Biochemist: The target is the MATH domain of BTB and MATH domain-containing protein 15 from Caenorhabditis elegans.

Target sequence: EFVFHHTFKDVSQLEDGDFFKSPEEIHYNAEWFILVIRTKDQLEAYLHCDNEKDDNVAWTVDAEFSLKIASSSGSYAMKFQKGCFDGFGLGWNDFVSWDSLTEDFLYDNSFTIEACV

Starting nanobody, numbered sequentially along the chain: EVQLVESGGGLVQPGGSLRLSCAASGFTVRYFPMGWFRQAPGQEREFVALIYAGNGRTDYSDSARGRFTISRDNAKNTVYLQMNSLKPEDTGVYFCAAILGVPVDTGGRYAYWGQGTQVTVSS

This is the structural model for those sequences.
């Protein structure tokens, strides 16, 4: 499969209801990116898969994937699912609590998420 | 800052046409499924049309199919809804939405919504 990661910076600028998007990476003829959303209590995290080959043809990609966030101390949070990408991003509305993010995973107003597909 | 701003609503006679626009800023519409939803007073928001990320496949509600066309202009970062053959039952506030993700175990979708534009179809 494949692995990619992105460091989201300037995290204090992310307001309730707003999101950050990672740059796309191309793997297996599809574009992949990570999306994170701030809610009051949670950081939500989603993996998106986008197939641009055929404008009018339905497509699906079945994959097992994980999203992981790691602290400088070596602790981490990781969530895993088996999913079917069909144009909608898949993920978790409770990936990590905002308190855990700020206490354990934030460094230099930044955090890094790794996607493994 | 992420924004979705709808425009193009108004008053129109039955049988008429309107073109709604949804201008996005703070993100690129190409990367997300984008939809139009509508709400009449006292009713729940109902699905009208969807354009998928990537290849731009479209879906419509039964009431919209054949009369409405959703489209996307990536250069203008804008999604449109062309509404033809309008009927009084099409009256309502039309909302643009970006579908940001489908969380596991919830059965729902996270959408970022615009503020809406009023469409009124009456003689």
């Amino acid at each position: 499969e494949f692995v990619f990661h992105h460091t989201f910076k300037d995290v204090s600028q992310l307001e309730d209801g707003d999101f950050f998007k990672s740059p796309e990476e191309i793997h297996y003829n599809a574009e992949w990116f990570i999306l994170v959303i701030r809610t009051k209590d949670q950081l939500e995290a989603y993996l998106h898969c986008d197939n641009e080959k055929d404008d009018n043809v339905a497509w699906t990609v079945d994959a097992e994937f994980s999203l992981k966030i790691a602290s400088s101390s070596g602790s981490y949070a990781m969530k895993f699912q088996k999913g079917c990408f069909d144009g909608f991003g898949l993920g978790w509305n409770d990936f990590v609590s905002w308190d855990s993010l700020t206490e354990d995973f934030l460094y230099d107003n930044s955090f890094t998420i790794e996607a493994c597909v | 800052e992420v924004q979705l701003v709808e425009s193009g609503g108004g008053l129109v006679q039955p049988g008429g046409s309107l073109r709604l626009s949804c201008a996005a800023s703070g993100f690129t519409v190409r990367y997300f499924p984008m939809g139009w939803f509508r709400q009449a007073p006292g009713q729940e928001r109902e699905f009208v049309a969807l354009i998928y990320a990537g290849n731009g496949r479209t879906d419509y509600s039964d009431s919209a199919r054949g009369r409405f066309t959703i489209s996307r202009d990536n250069a203008k970062n804008t999604v449109y809804l062309q509404m033809n053959s309008l009927k009084p039952e099409d009256t309502g506030v039309y909302f643009c939405a970006a579908i940001l993700g489908v969380p596991v175990d919830t059965g729902g979708r996270y959408a970022y919504w615009g503020q809406g534009t009023q469409v009124t179809v009456s003689s």

Structural biologist: All the structures and binding outcomes we discuss are computed, not measured.

Biochemist: The first design makes P103L and Y110W in CDR3. Pro103 contacts target Tyr46, Trp92 and Asn93, and Tyr110 contacts target Ile37 and Glu44. Does this variant bind more tightly than the start?

Structural biologist: No, predicted binding is essentially unchanged, so neither is kept. Leu103 retains proline's partners, Trp110 keeps only Ile37, and binder Val104 gains target Phe65, Leu90 and Gly91. Gains and losses may cancel.

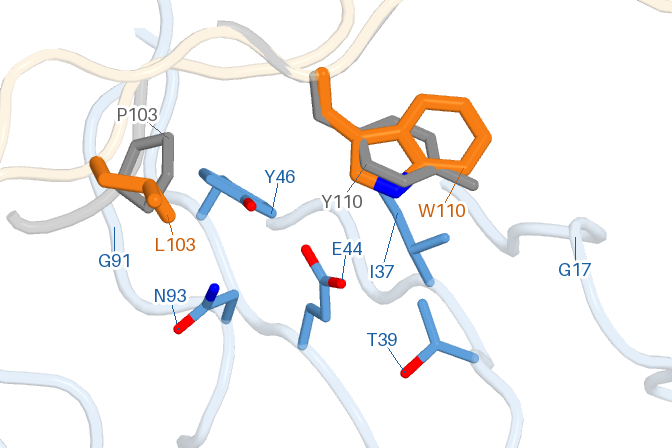
P103L and Y110W near target Ile37, Tyr46 and Asn93, with old side chains gray, new ones orange and target residues blue. Here and below, any dashes link polar atoms that lie close in one sampled model; the description keeps to bonds found in a majority of the models.

Biochemist: Does P103F, replacing that same proline on its own, weaken or strengthen binding?

Structural biologist: It strengthens predicted binding and becomes the current lead. Phe103 lies against target Tyr46 and Asn93, while binder Val102 gains target Leu90 and binder Val104 gains target Phe65 and Gly91. Both valines hydrogen-bond to the target's backbone, and replacing the rigid proline between them may help them settle.

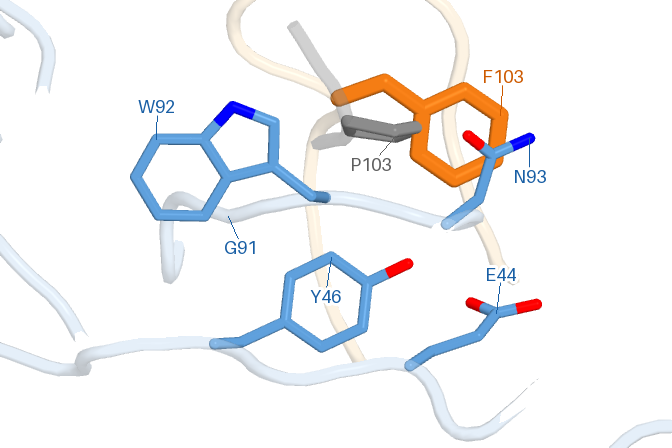
P103F beside target Tyr46, Trp92 and Asn93.

Biochemist: In CDR2, Asn55 now touches target Glu52. Arg57 forms a salt bridge with that glutamate, contacts target Asn56 and Ala58, and hydrogen-bonds to target Asp86's backbone. Does N55K with R57Y help, hurt or make no difference?

Structural biologist: It is predicted to be neutral, and the lead stands. Lys55 meets target Asp55, and Tyr57 rests on target Val57 and Ala58. The salt bridge may be worth little, or the new packing may compensate.

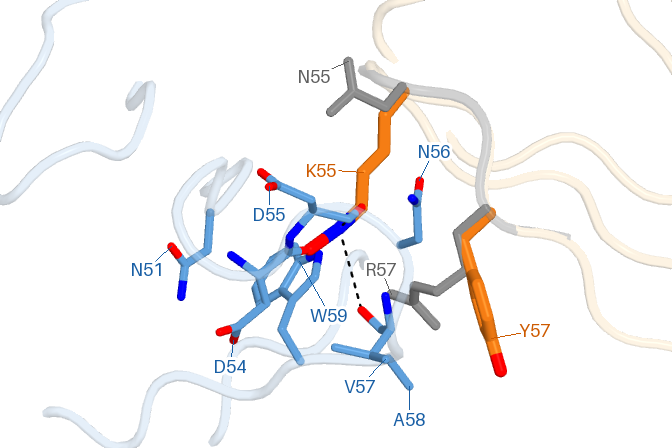
N55K and R57Y near target Asp55, Val57 and Ala58.

Biochemist: Tyr52 in CDR2 sits against target Gly87 and Phe88. Is binding stronger or weaker with Y52M?

Structural biologist: Neither; it is modelled as about equal, so tyrosine stays. Methionine reaches the same two residues, although a few contacts elsewhere drop away. A flexible hydrophobic chain apparently covers this patch adequately.

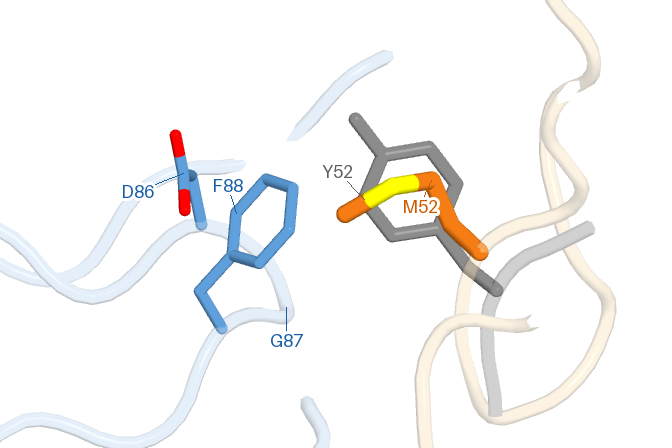
Y52M beside target Asp86, Gly87 and Phe88.

Biochemist: Leu100 in CDR3 contacts target Phe19 and Ile37, and its backbone hydrogen-bonds to target His48. Does L100D compromise binding relative to the current lead?

Structural biologist: Yes, the prediction is far worse, and leucine stays. The binder cannot be placed reliably, so there are no new contacts to read. Burying a carboxylate against two hydrophobic side chains is probably too costly, since it must shed its water.

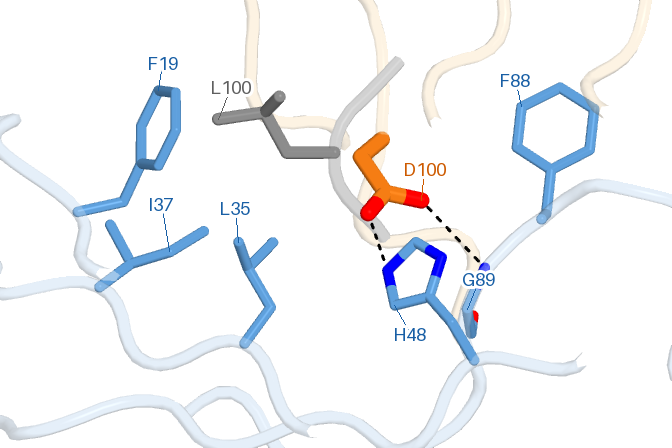
L100D with target Phe19, Ile37 and His48.

Biochemist: Tyr31 in CDR1 touches target Lys21, Glu24 and Phe33, hydrogen-bonding to the glutamate, and Phe103 lies on target Tyr46 and Asn93. Is Y31R with F103P predicted to bind more strongly?

Structural biologist: No, it is predicted to bind more weakly and is dropped. Arg31 keeps those neighbours and forms salt bridges with target Glu24 and Glu31, while Pro103 retains both partners. The earlier gain from replacing proline makes its return the likelier cause, though this pair doesn't isolate it.

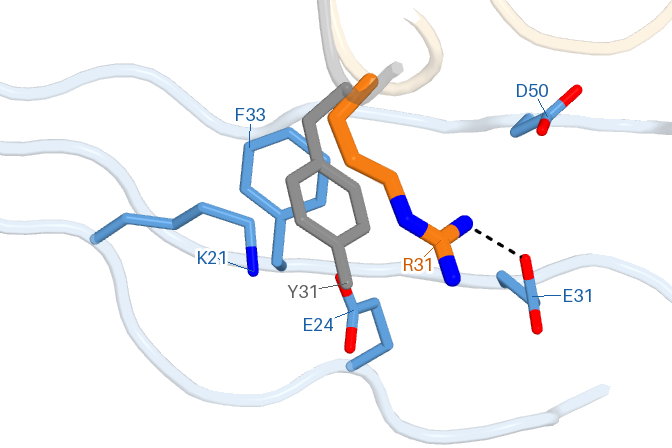
Y31R among target Lys21, Glu24, Glu31 and Phe33.

Biochemist: Y31V with P33H changes that tyrosine and the CDR1 proline resting on target Phe88. Does this variant bind more tightly than the current lead?

Structural biologist: No; predicted binding is far weaker, with no dependable arrangement of the complex, and both are discarded. Histidine may fit poorly against Phe88, or the branched valine may disturb CDR1, but their effects can't be separated.

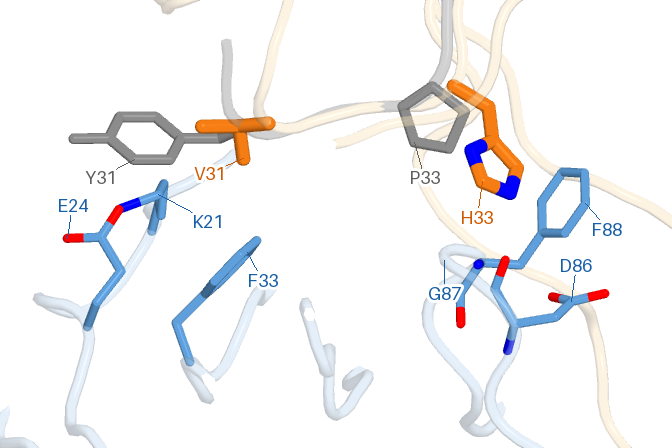
Y31V and P33H with target Glu24, Phe33 and Phe88.

Biochemist: Does Y31N alone, replacing the ring that meets target Lys21, Glu24 and Phe33, weaken or strengthen binding?

Structural biologist: Neither; computed binding holds steady, and the lead is unchanged. Asn31 touches only Lys21, which suggests that the ring and its hydrogen bond are dispensable.

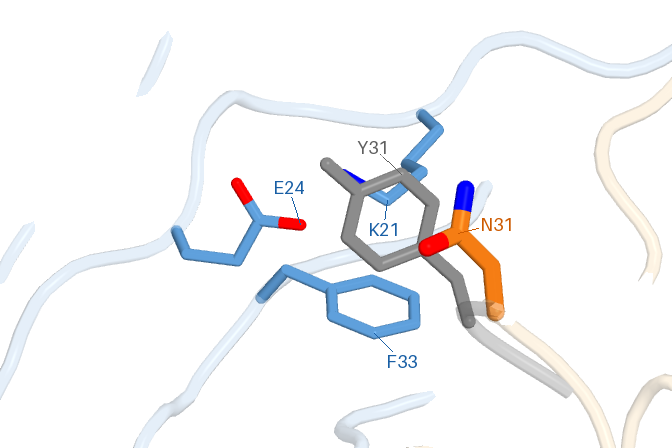
Y31N near target Lys21, Glu24 and Phe33.

Biochemist: Back to the leucine on target Phe19 and Ile37. How would you rate L100Q: helpful, harmful or neutral?

Structural biologist: Very harmful to predicted binding, so it is rejected. Gln100 keeps Phe19 and the backbone bond to target His48 but loses Ile37, and binder Phe32 parts from target Phe33. Together with the aspartate result, this suggests the patch disfavors polar side chains, charged or not.

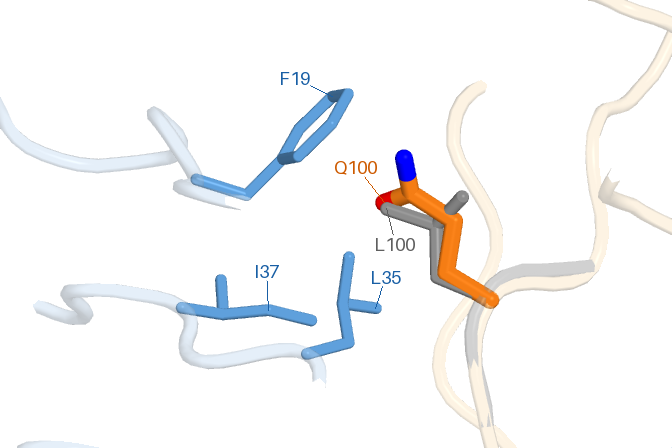
L100Q beside target Phe19, Leu35 and Ile37.

Biochemist: F103Y adds a hydroxyl to the ring against target Tyr46 and Asn93. Stronger or weaker?

Structural biologist: Neither; the predictions are about equal, and phenylalanine remains. Tyrosine has the same partners, so its hydroxyl seems to be accommodated without adding anything.

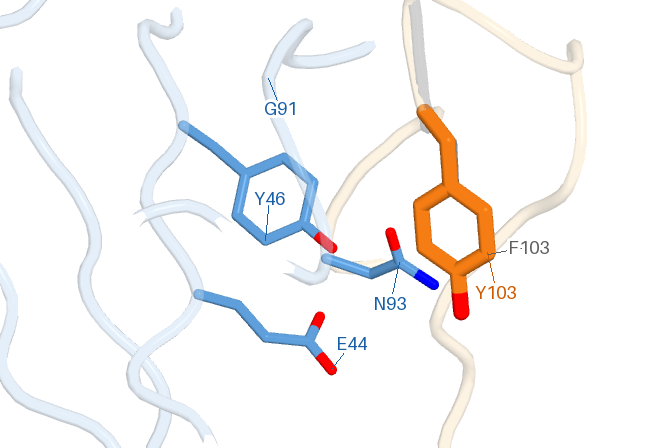
F103Y beside target Tyr46 and Asn93.

Biochemist: P33L with F103E replaces both the proline on target Phe88 and that same ring. Does the pair compromise binding?

Structural biologist: No, it is predicted to match the current lead, which stays. Leu33 keeps Phe88, while Glu103 contacts target Trp92 and Asn93, close to the like-charged Asp94. Binder Ala53 gains a backbone hydrogen bond with target Gly87, and binder Arg57 a salt bridge with target Asp86. These may offset any repulsion, and a ring at 103 seems not to be essential.

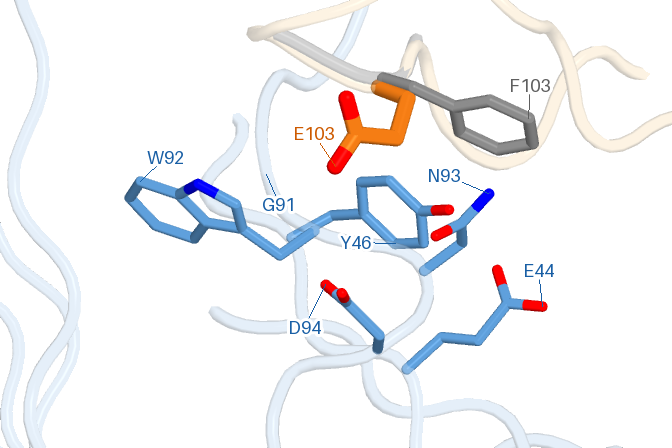
F103E near target Trp92, Asn93 and Asp94.

Biochemist: Binder Arg57 reaches target Glu52, Asn56, Ala58 and Asp86. Is R57K predicted to bind more strongly?

Structural biologist: No, it appears comparable and isn't adopted. Lysine only grazes Asn56 and Ala58, without the salt bridge or hydrogen bond. Arginine's polar contacts probably contribute little, perhaps because water competes for them.

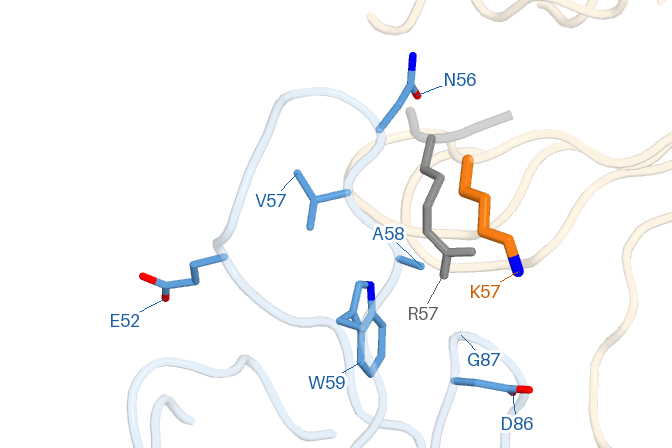
R57K with target Glu52, Asn56, Ala58 and Asp86.

Biochemist: Arg109 in CDR3 leans on target Phe88. Does the R109I variant bind more tightly?

Structural biologist: No, modelled binding is essentially unchanged, so arginine stays. Isoleucine makes no lasting contact with the target. Several other binder residues surround Phe88, which may make this one redundant.

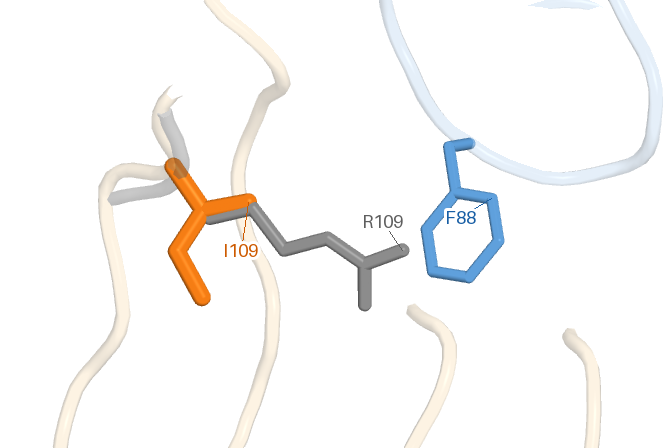
R109I near target Phe88.

Biochemist: Gly101 in CDR3 just brushes target Tyr46 and Gly89. Does G101M, with R109F at the position beside target Phe88, weaken or strengthen binding?

Structural biologist: It greatly weakens predicted binding, leaves no trustworthy pose and is dropped. I suspect methionine, because glycine sits between two residues whose backbones bond to the target, where a side chain may not fit. Position 109 tolerates isoleucine, but that doesn't clear phenylalanine.

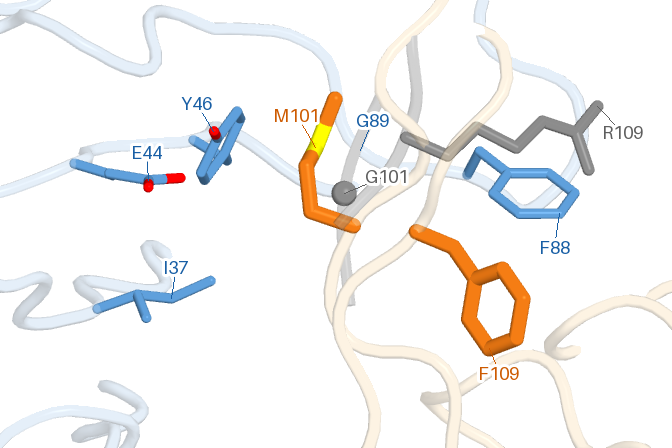
G101M and R109F with target Tyr46, Phe88 and Gly89.

Biochemist: In CDR2, Gly54 scarcely reaches target Asp50, and Asn55 contacts target Glu52. Is G54S with N55D helpful, harmful or neutral?

Structural biologist: Neutral in the prediction, so neither carries forward. Ser54 hydrogen-bonds to target Asn51's backbone, and the new aspartate skims target Asn56 through Trp59. Binder Arg57 loses its salt bridge, so the loop seems to trade contacts of similar value.

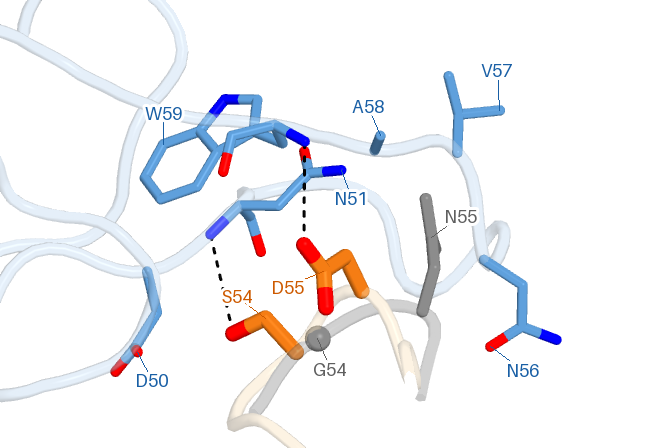
G54S and N55D near target Asp50, Asn51 and Trp59, with the old binder overlaid on the new pose.

Biochemist: N55Q with Y110S replaces that asparagine and the tyrosine against target Ile37 and Glu44. Stronger or weaker?

Structural biologist: Stronger, by prediction, and both join P103F in the current lead. Gln55 only skirts target Glu52 through Asp55, whereas Ser110 hydrogen-bonds to target Glu44 and Tyr46. A small hydroxyl side chain may suit those polar groups better than a bulky ring, but neither substitution can be credited alone.

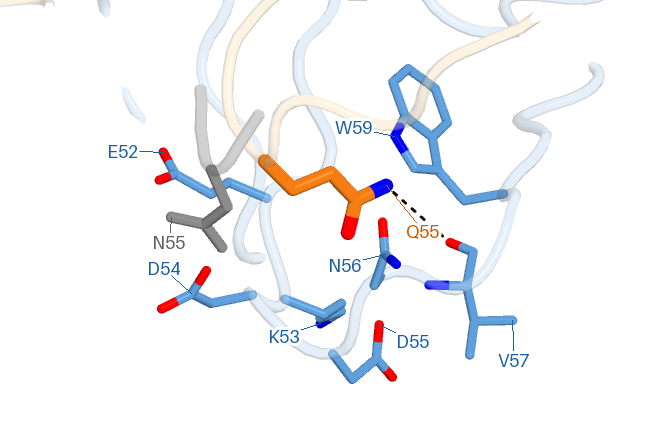
N55Q near target Glu52, Lys53, Asp54 and Asp55.

Biochemist: Binder Gly56 in CDR2 makes only glancing contact with target Asn56. Does G56N compromise binding relative to this lead?

Structural biologist: No, it's a predicted improvement and is kept. The new asparagine sits against target Asp55, pairs with it backbone to backbone, and hydrogen-bonds to target Asn56. Binder Arg30 exchanges its salt bridge with target Glu31 for ones with Asp50 and Asp55. The gain may come from both CDRs engaging this acidic region.

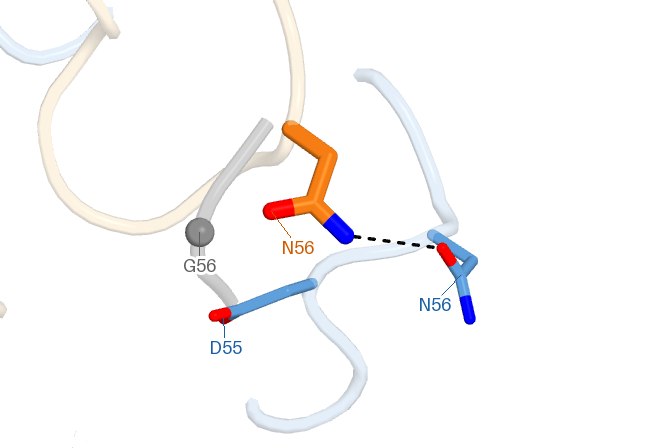
G56N beside target Asp55 and Asn56.

Biochemist: Which design is best overall?

Structural biologist: The one carrying N55Q, G56N, P103F and Y110S. It is predicted to bind far better than the start, and its interface is modelled with confidence.

Final sequence: EVQLVESGGGLVQPGGSLRLSCAASGFTVRYFPMGWFRQAPGQEREFVALIYAGQNRTDYSDSARGRFTISRDNAKNTVYLQMNSLKPEDTGVYFCAAILGVFVDTGGRSAYWGQGTQVTVSS

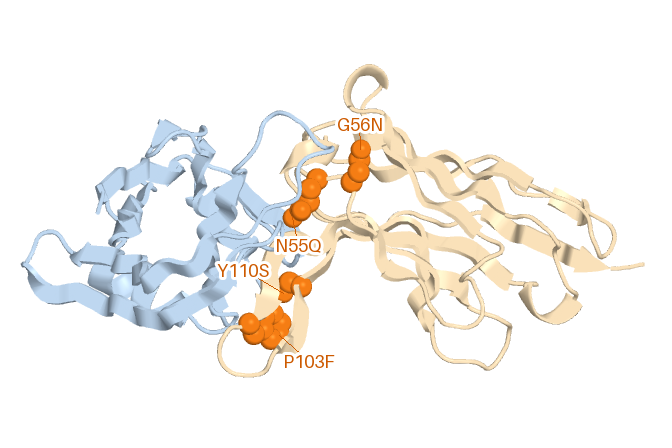
The final complex, with the target pale blue, the binder pale orange and side chains that differ from the start as orange spheres.

Biochemist: So what does this target want from a binder?

Structural biologist: The predictions favor a hydrophobic CDR3 anchored by backbone hydrogen bonds. The clearest preference is a nonpolar residue at binder position 100, where leucine covers target Phe19 and Ile37. Binder Val102 and Val104 pair with the backbone of target Gly89 and Gly91, binder Phe32 meets target Phe33, Leu35 and His48, and several residues enclose target Phe88, though those roles rest mainly on modelled contacts. At binder position 103, phenylalanine is favored over proline, and tyrosine does as well.

Around that core, they favor neutral hydrogen-bonding side chains on the binder: asparagine at 56, and serine at 110 together with glutamine at 55. Binder positions 31, 52, 57 and 109 each accept at least one replacement, and extra salt bridges don't guarantee a gain. The predictions argue against polar residues at 100, restoring proline at 103, and the pairs Y31V with P33H and G101M with R109F.